Supplementary note: sequence changes in a minibinder against UPF0122 protein GX082_06655

The surface covered by the binder is a helical face of UPF0122 protein GX082_06655, from Eubacteriales, where an apolar strip is bordered by acidic and basic side chains. The binder is a 68-residue minibinder that lays its second helix along this strip, with helices 1 and 4 contributing at the sides. All structures here are computed, and the binding effects are predictions that may prove wrong.

Target sequence: MDMKEVVRIGLLMDLYENLLTERQRDIMHQYINEDFSLNEISELTGVTRQAAHDTVKKSIHRLERFEKALGLIKHNDELRQKLKNIKEKLNDAGVRIADKELDELISEI
Starting binder sequence: MNEFARRIRRISRDDPQYRRKIRLVAYDILQAGVTDRESLEEIVAALEPHVGTAEGRRAADYLRRLLA

Backbone model:
């Protein structure tokens, strides 16, 4: 899995993990947050390596379906871009008093 | 100093959203497509305190490969 995919899955988990089953969420935390291999997950949970892999694959598909329906990553990307554009317009006018607040919002959404 | 490096240095390990903030800055770095050596070196240096997490380690390792 490349860097772009891992980062995206992490963002999907931030938004939608509570819509997964407890089993799916726990295995995804081990896989993404703790960077455990499928073999390590198998040892920790007692399922086969193939069962852990199937759970990860199914969980990613569910997360992507939630995003297709709800679009929260897409919405947050658009909002972040609007904030950057506002910051640029203010900076072009010589106004920097809002820089700290704008930077904080951009770093959170 | 590079804006991403500055942003990373402000992230506190005690922040309730610590992992999310590291993940989000990594996402923004990838979207920006940073290629100049000085900026990459500054960002990697800023990430060094965060490599105890999977997110910080992956981001730092990715950027180190671009420097190699």
């Amino acid at each position: 899995m490349d860097m772009k995919e891992v980062v995206r899955i992490g963002l999907l988990m931030d938004l939608y993990e509570n819509l997964l089953t407890e089993r799916q969420r726990d295995i995804m935390h081990q896989y993404i947050n703790e960077d455990f291999s499928l073999n390590e997950i198998s040892e920790l949970t007692g399922v086969t390596r193939q069962a852990a892999h199937d759970t990860v694959k199914k969980s990613i598909h569910r997360l992507e379906r939630f995003e297709k329906a709800l679009g929260l990553i897409k919405h947050n990307d658009e909002l972040r871009q609007k904030l950057k554009n506002i910051k640029e317009k203010l900076n072009d006018a010589g106004v920097r008093i809002a820089d700290k607040e704008l930077d904080e919002l951009i770093s959170e959404i | 100093m590079n804006e991403f490096a500055r942003r990373i240095r402000r992230i506190s390990r005690d922040d309730p959203q610590y992992r999310r903030k590291i993940r989000l800055v990594a996402y923004d770095i990838l979207q920006a497509g940073v290629t100049d050596r000085e900026s990459l070196e500054e960002i990697v240096a800023a990430l060094e305190p965060h490599v105890g997490t999977a997110e910080g380690r992956r981001a730092a390792d990715y950027l180190r490969r671009l420097l190699a």

On the target, M3, V6, V7, G10 and L11 form the apolar strip. D14, N33, E34 and D35 lie on one side of the site, R80, K84 and D77 on another, and the chain end from D103 to I109 closes it. In the starting model, binder R23 reaches target D14, N33 and G10, while R19 pairs with target E34. Binder L24 rests on target L11, E108 and I109, and Y27 on V7, L11 and D77. Binder D28 forms a salt bridge with target R80, L30 covers M3 and K4, and from helix 4 Y62 meets M3 while R57 and R58 pair with D35. This starting design is the first reference.

The first design carries R10K, on helix 1, and ranks about the same as the reference, which stays in place. R10 lies only at the margin of the site, near target D103, and K10 makes no lasting contact there. The swap keeps the positive charge and gives up little, which probably explains the flat result.

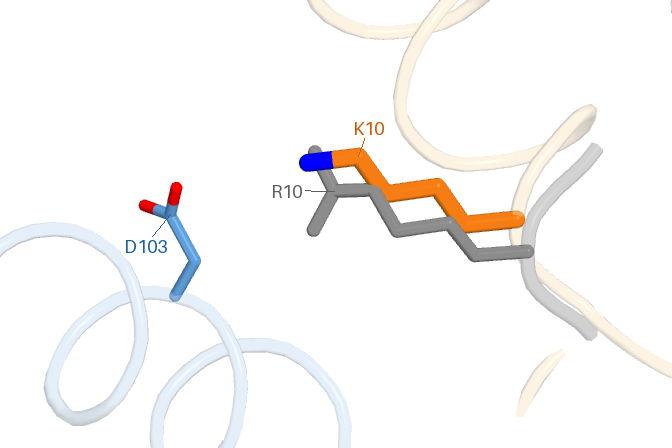
R10K at target D103, with the old side chain in gray, the new one in orange and the target in blue. Here and below, any dashes link polar atoms that lie close in one sampled model; the text counts only contacts that most of the models share.

R23Q changes the middle of helix 2, and the design ranks far worse, so the reference is kept. R23 pairs with target D14, hydrogen-bonds to N33 and lies against G10. With Q23 the model no longer places the binder reliably, so no new contacts can be read. Glutamine is polar but uncharged, and the loss of the charge opposite D14 is a likely reason.

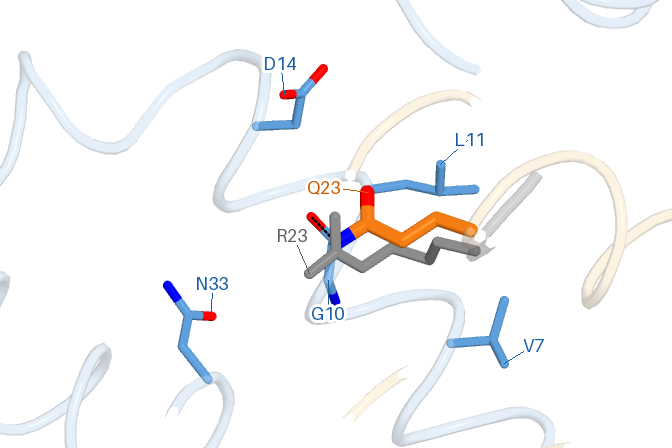
R23Q, shown with target residues V7, G10, L11, D14 and N33.

The next design combines R23V + L24H + Y27V + E55S, and its predicted effect is strongly negative; the reference does not change. Three of the swaps sit on helix 2: V23 cannot replace the charge facing target D14, H24 replaces a leucine set against L11, E108 and I109, and V27 replaces a tyrosine that touches V7, L11 and D77. On helix 4, E55 is only near target N33. Again the binder has no dependable placement, and the four swaps cannot be judged separately.

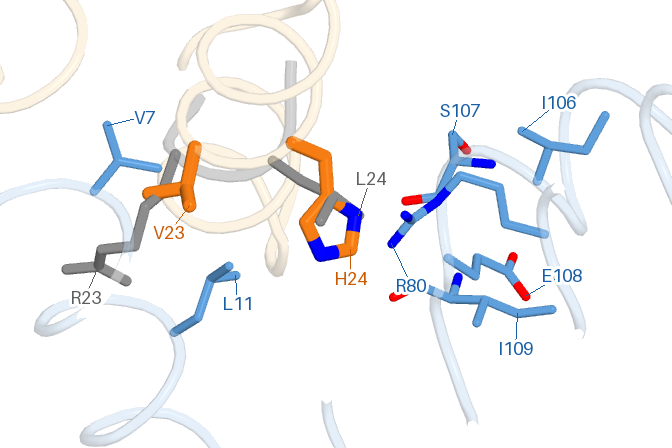
R23V and L24H, shown with target residues V7, L11, R80, I106, S107, E108 and I109.

E55L, on helix 4, is predicted to bind better, and this design becomes the reference. E55 sits near target N33 without a firm contact, whereas L55 turns towards M3 and V7, still only lightly. Elsewhere R20 gains a salt bridge with target D14 and L30 reaches V7, while R57 loses its salt bridge with D35. An apolar side chain probably suits the M3 and V7 surface better than a charged one.

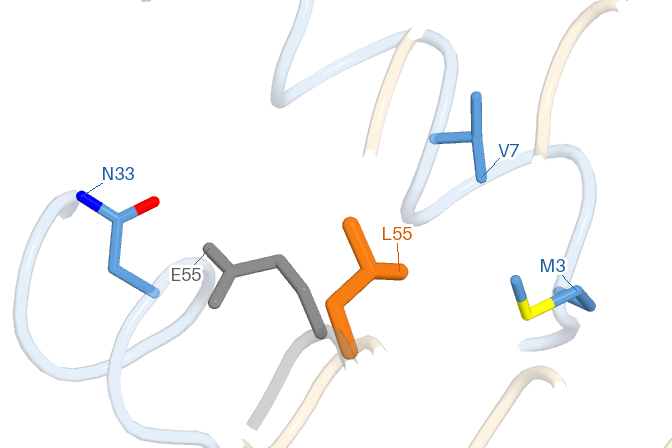
E55L, shown with target residues M3, V7 and N33.

L30F, on helix 2, ranks worse than the new reference and is not carried forward. Leucine and phenylalanine lie against the same target residues, M3, K4 and V7, so the contacts do not explain the predicted loss. The ring may simply be too bulky for its present neighbors.

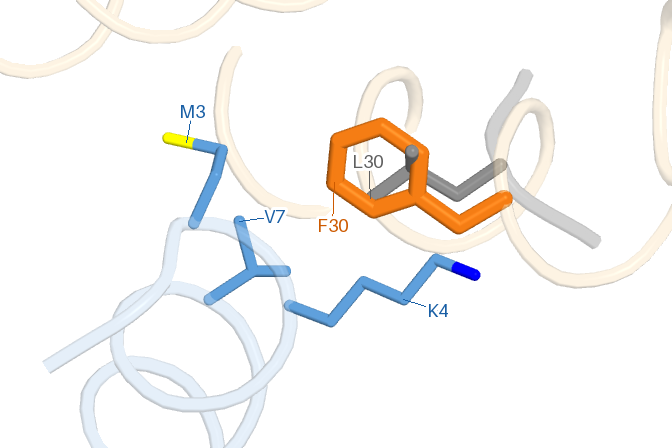
L30F, shown with target residues M3, K4 and V7.

R10K + R19Y + R20I + D28T change helices 1 and 2 together, and the design ranks far worse; the reference holds. Y19 loses the salt bridge with target E34, I20 loses the one with D14, and K10 loses the one that R10 now makes with D103. T28 still touches target R80 but no longer pairs with R80 and K84. The shared feature is lost charge pairing, a plausible cause, though no single swap can be blamed.

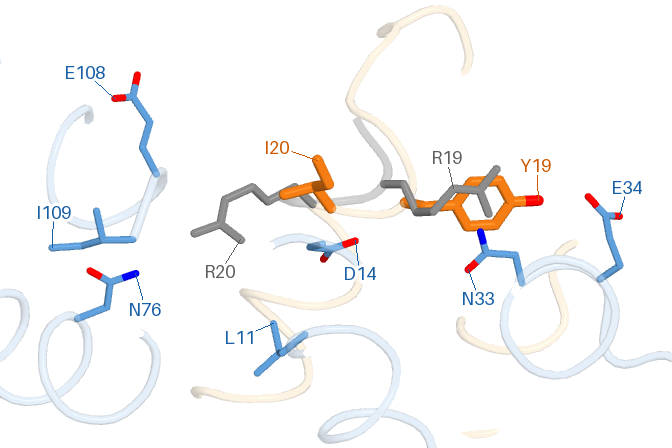
R19Y and R20I, shown with target residues L11, D14, N33, E34, N76, E108 and I109.

R20P is a swap near the start of helix 2, and it leaves the predicted ranking about the same, so the reference stands. R20 pairs with target D14 and hydrogen-bonds to the backbone of E108 and I109; P20 keeps only packing against D14. Binder L24 gains contact with R80 and S107, which may offset part of the loss. Proline is also usually better tolerated in the first turn of a helix than in its middle.

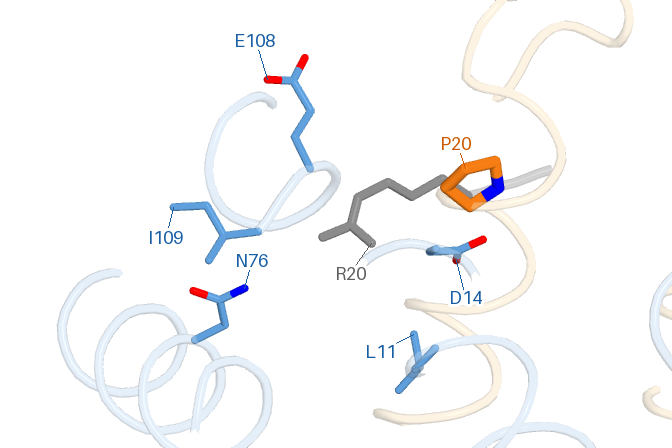
R20P, shown with target residues L11, D14, N76, E108 and I109.

Y62M, on helix 4, brings a large predicted loss, and the reference is unchanged. Both Y62 and M62 lie against target M3, and R58 even adds a contact with M3. The listed contacts therefore do not account for the drop; the loss of the aromatic ring is the evident chemical difference.

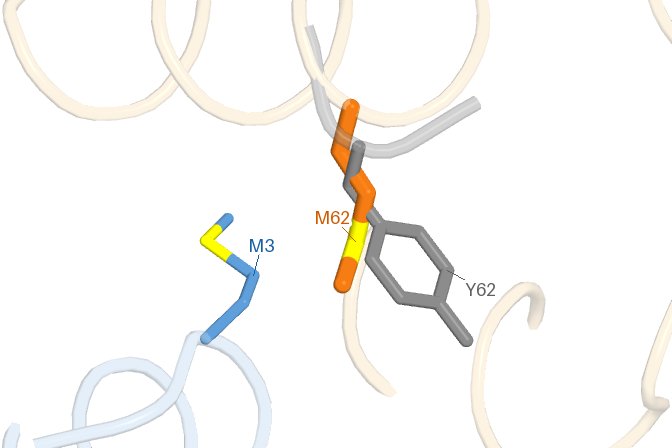
Y62M, shown with target residue M3.

L24R, on helix 2, ranks worse, and the reference remains. L24 packs against target L11, E108 and I109. R24 turns instead to D77, forming a salt bridge, but also comes close to the like-charged R80. Nearby, R20 loses its salt bridge with D14 and K21 its salt bridge with E104. The new pair with D77 seemingly does not repay the lost apolar contact and the repulsion.

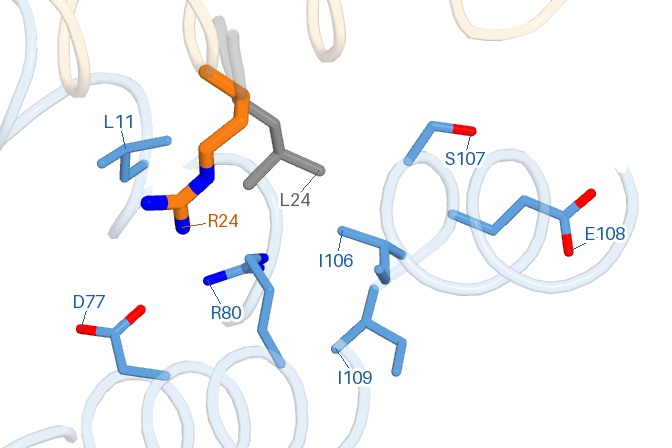
L24R, shown with target residues L11, D77, R80, I106, S107, E108 and I109.

Y27H, also on helix 2, ranks better and is carried forward in a new reference. H27 keeps the whole set of contacts made by Y27: packing on target V7, L11 and D77, and a hydrogen bond to D77. The contacts do not reveal the source of the gain. Histidine is smaller but still aromatic and polar, so it may fit the same place with less crowding.

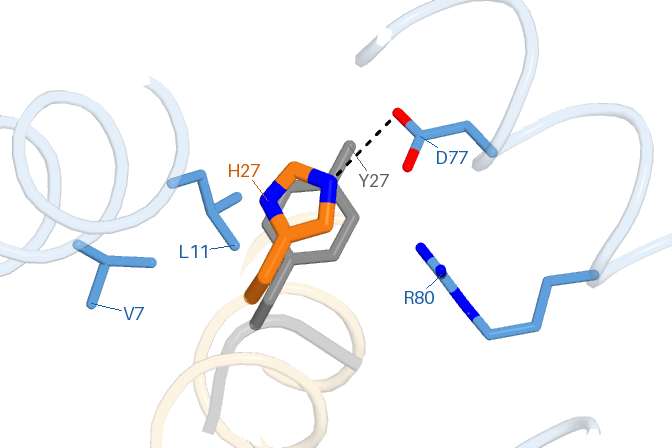
Y27H, shown with target residues V7, L11, D77 and R80.

K21R, on helix 2, makes no clear difference to the ranking, and the reference is retained. K21 pairs with target E104 and E108 and touches S107. R21 keeps the salt bridge with E108, gives up E104, and hydrogen-bonds to the backbone of S107. Both side chains are positive, which fits the even result beside acidic residues.

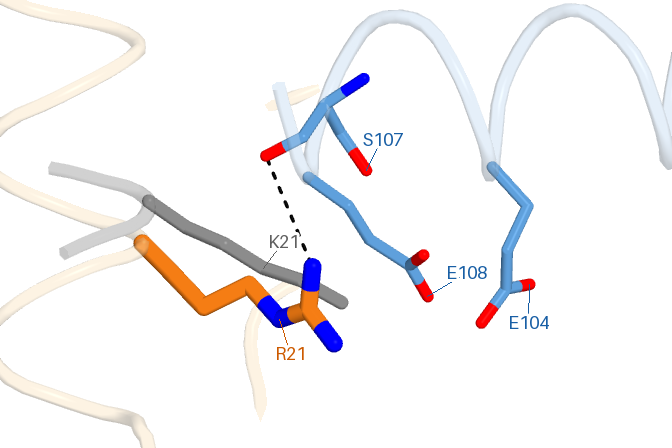
K21R, shown with target residues E104, S107 and E108.

R19H + L24F + D28G + R57L form the next design, which is predicted to bind far worse, so the reference stays. H19 still reaches target N33 and E34, and F24 still covers L11 and E108 but leaves I109. G28 has no side chain with which to hold R80 and K84, while L57, like R57, is merely near D35. Losing the acidic group at 28 may contribute, but the swaps arrive together and their shares are unknown.

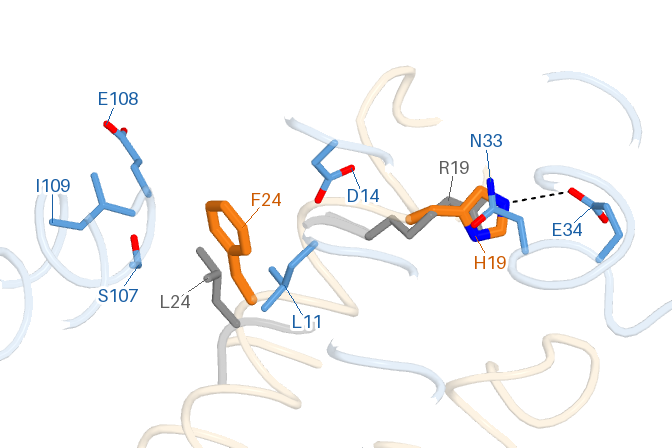
R19H and L24F, shown with target residues L11, D14, N33, E34, S107, E108 and I109.

S12D sits in a binder loop, and the design ranks level with the reference, which is kept. Neither S12 nor D12 has a steady contact with the target. A swap this far from the partner has little to act on, in keeping with the result.

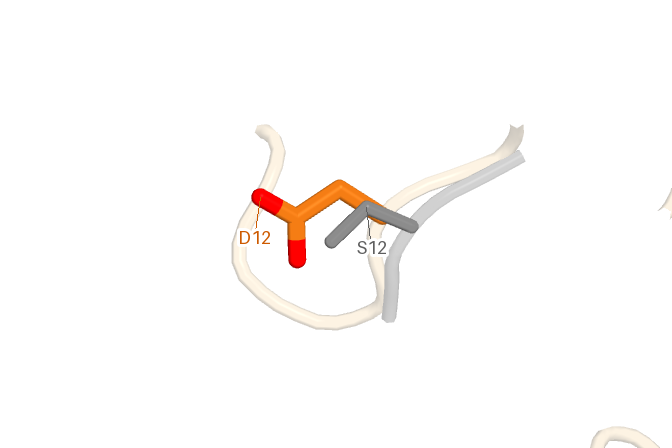
S12D, with no target residue close enough to be drawn.

L30F is modelled again, now beside H27 as well as L55, and it still ranks worse; the reference keeps L30. F30 once more covers target M3, K4 and V7, as leucine does. Around it, H27 and R23 lose their packing on V7, although A26 gains some. The larger ring may be displacing these neighbors.

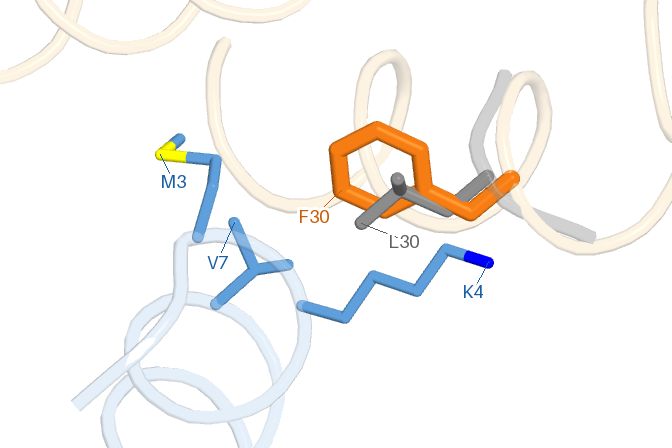
L30F in the reference containing H27, shown with target residues M3, K4 and V7.

Q17N, in the loop before helix 2, is predicted to change little, and the reference continues. Q17 lies against target E108, while the shorter N17 makes no steady contact. That packing seems to be worth little here.

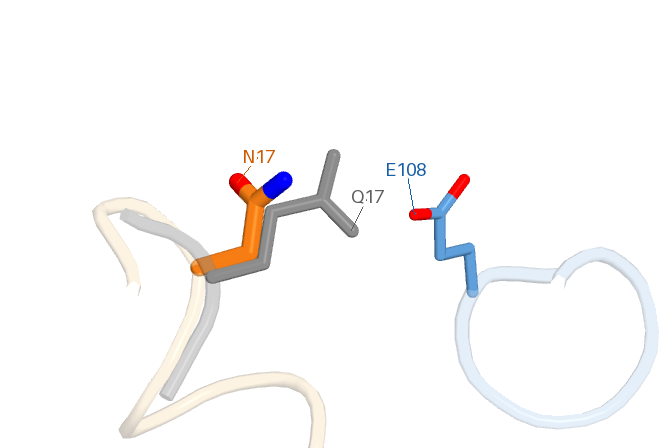
Q17N, shown with target residue E108.

Y18L + L30F + V44M + A59F are made together, and this design ranks better and becomes the reference. L18 and M44, like the residues they replace, have no steady contact with the target. F30 holds M3, K4 and V7 as before, and F59 now packs on M3, which A59 only approaches. More apolar cover over M3 may help, but the gain belongs to the set, since L30F alone ranks worse in both earlier references.

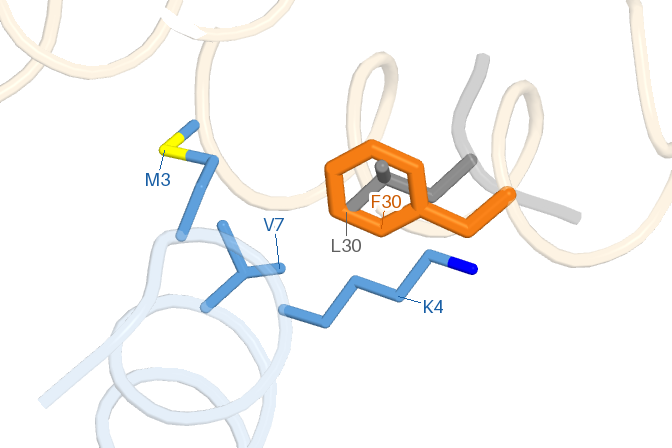
L30F within the combined design, shown with target residues M3, K4 and V7.

R23Y returns to the middle of helix 2, and the predicted effect is strongly negative; the reference is kept. R23 here packs on target V7 and G10, pairs with D14 and hydrogen-bonds to N33. With Y23 the binder's placement is again unreliable. Tyrosine offers a ring and a hydroxyl but no positive charge for D14, a likely reason for the loss.

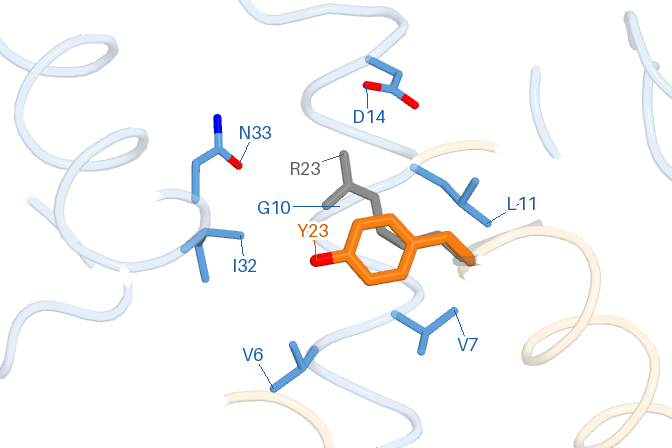
R23Y, shown with target residues V6, V7, G10, L11, D14, I32 and N33.

R20K ranks about the same as the reference, which stays. K20 repeats the contacts of R20, packing on target D14 and E108 and hydrogen-bonding to the backbone of E108. Charge and reach are similar, so a neutral outcome is unsurprising.

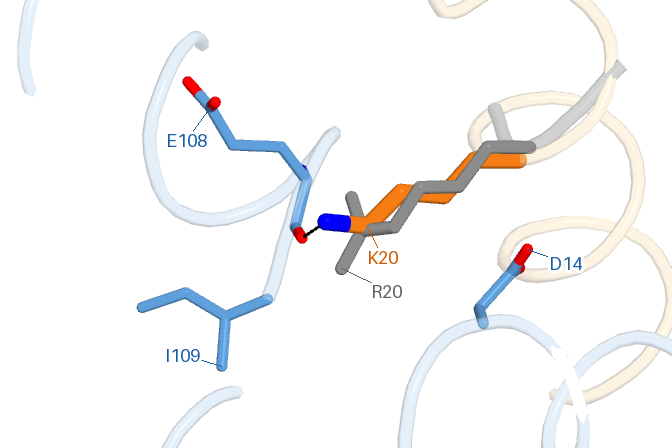
R20K, shown with target residues D14, E108 and I109.

D28Y, on helix 2, ranks far worse, and the reference is not replaced. D28 forms salt bridges with target R80 and K84. Y28 still packs on R80, adds I109 and hydrogen-bonds to its backbone, yet has no negative charge for the two basic residues. That missing charge probably outweighs the new contacts.

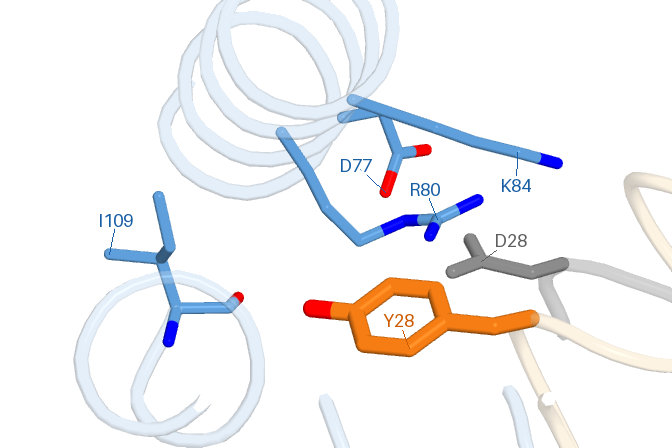
D28Y, shown with target residues D77, R80, K84 and I109.

The best design overall is therefore the one carrying Y18L + Y27H + L30F + V44M + E55L + A59F, and it is predicted to bind far better than the starting design.

Final binder sequence: MNEFARRIRRISRDDPQLRRKIRLVAHDIFQAGVTDRESLEEIMAALEPHVGTALGRRFADYLRRLLA

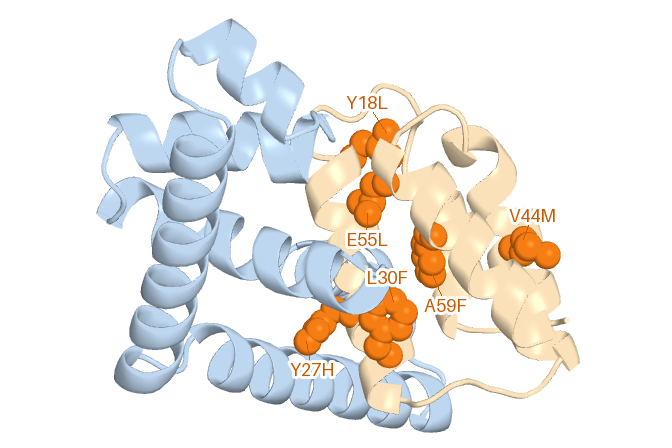
The whole final complex, with the target in pale blue, the binder in pale orange and the side chains that differ from the start as orange spheres.

In this final model helix 2 carries most of the interface, and the predictions favor keeping its charges matched to the target. Position 23 has the clearest demand: arginine pairs with target D14 and hydrogen-bonds to N33, and glutamine and tyrosine each rank far worse alone, as does valine within a set. Position 28 calls for an acid facing R80 and K84; tyrosine alone ranks far worse, and threonine and glycine appear only in poor combinations. R19 pairs with E34, but its replacements were never modelled alone, so its importance is less certain.

The apolar strip asks for apolar or aromatic cover. Leucine at 24 is favored over arginine, while phenylalanine there remains untested by itself. Leucine at 55 is favored over glutamate, near M3. Y62 is best left alone, since methionine ranks far worse despite touching M3 too. At 27, histidine is favored over tyrosine and keeps the hydrogen bond to D77. Phenylalanine at 30 depends on context: it ranks worse alone but belongs to the better set with L18, M44 and F59, whose separate effects are unknown.

The edges are more forgiving. Lysine serves about as well as arginine at 10 and 20, and arginine as well as lysine at 21; even proline is tolerated at 20. Swaps at 12 and 17 change little. The predictions thus advise against removing the charges at 23 and 28, placing a positive charge at 24, or judging a swap by its contacts alone.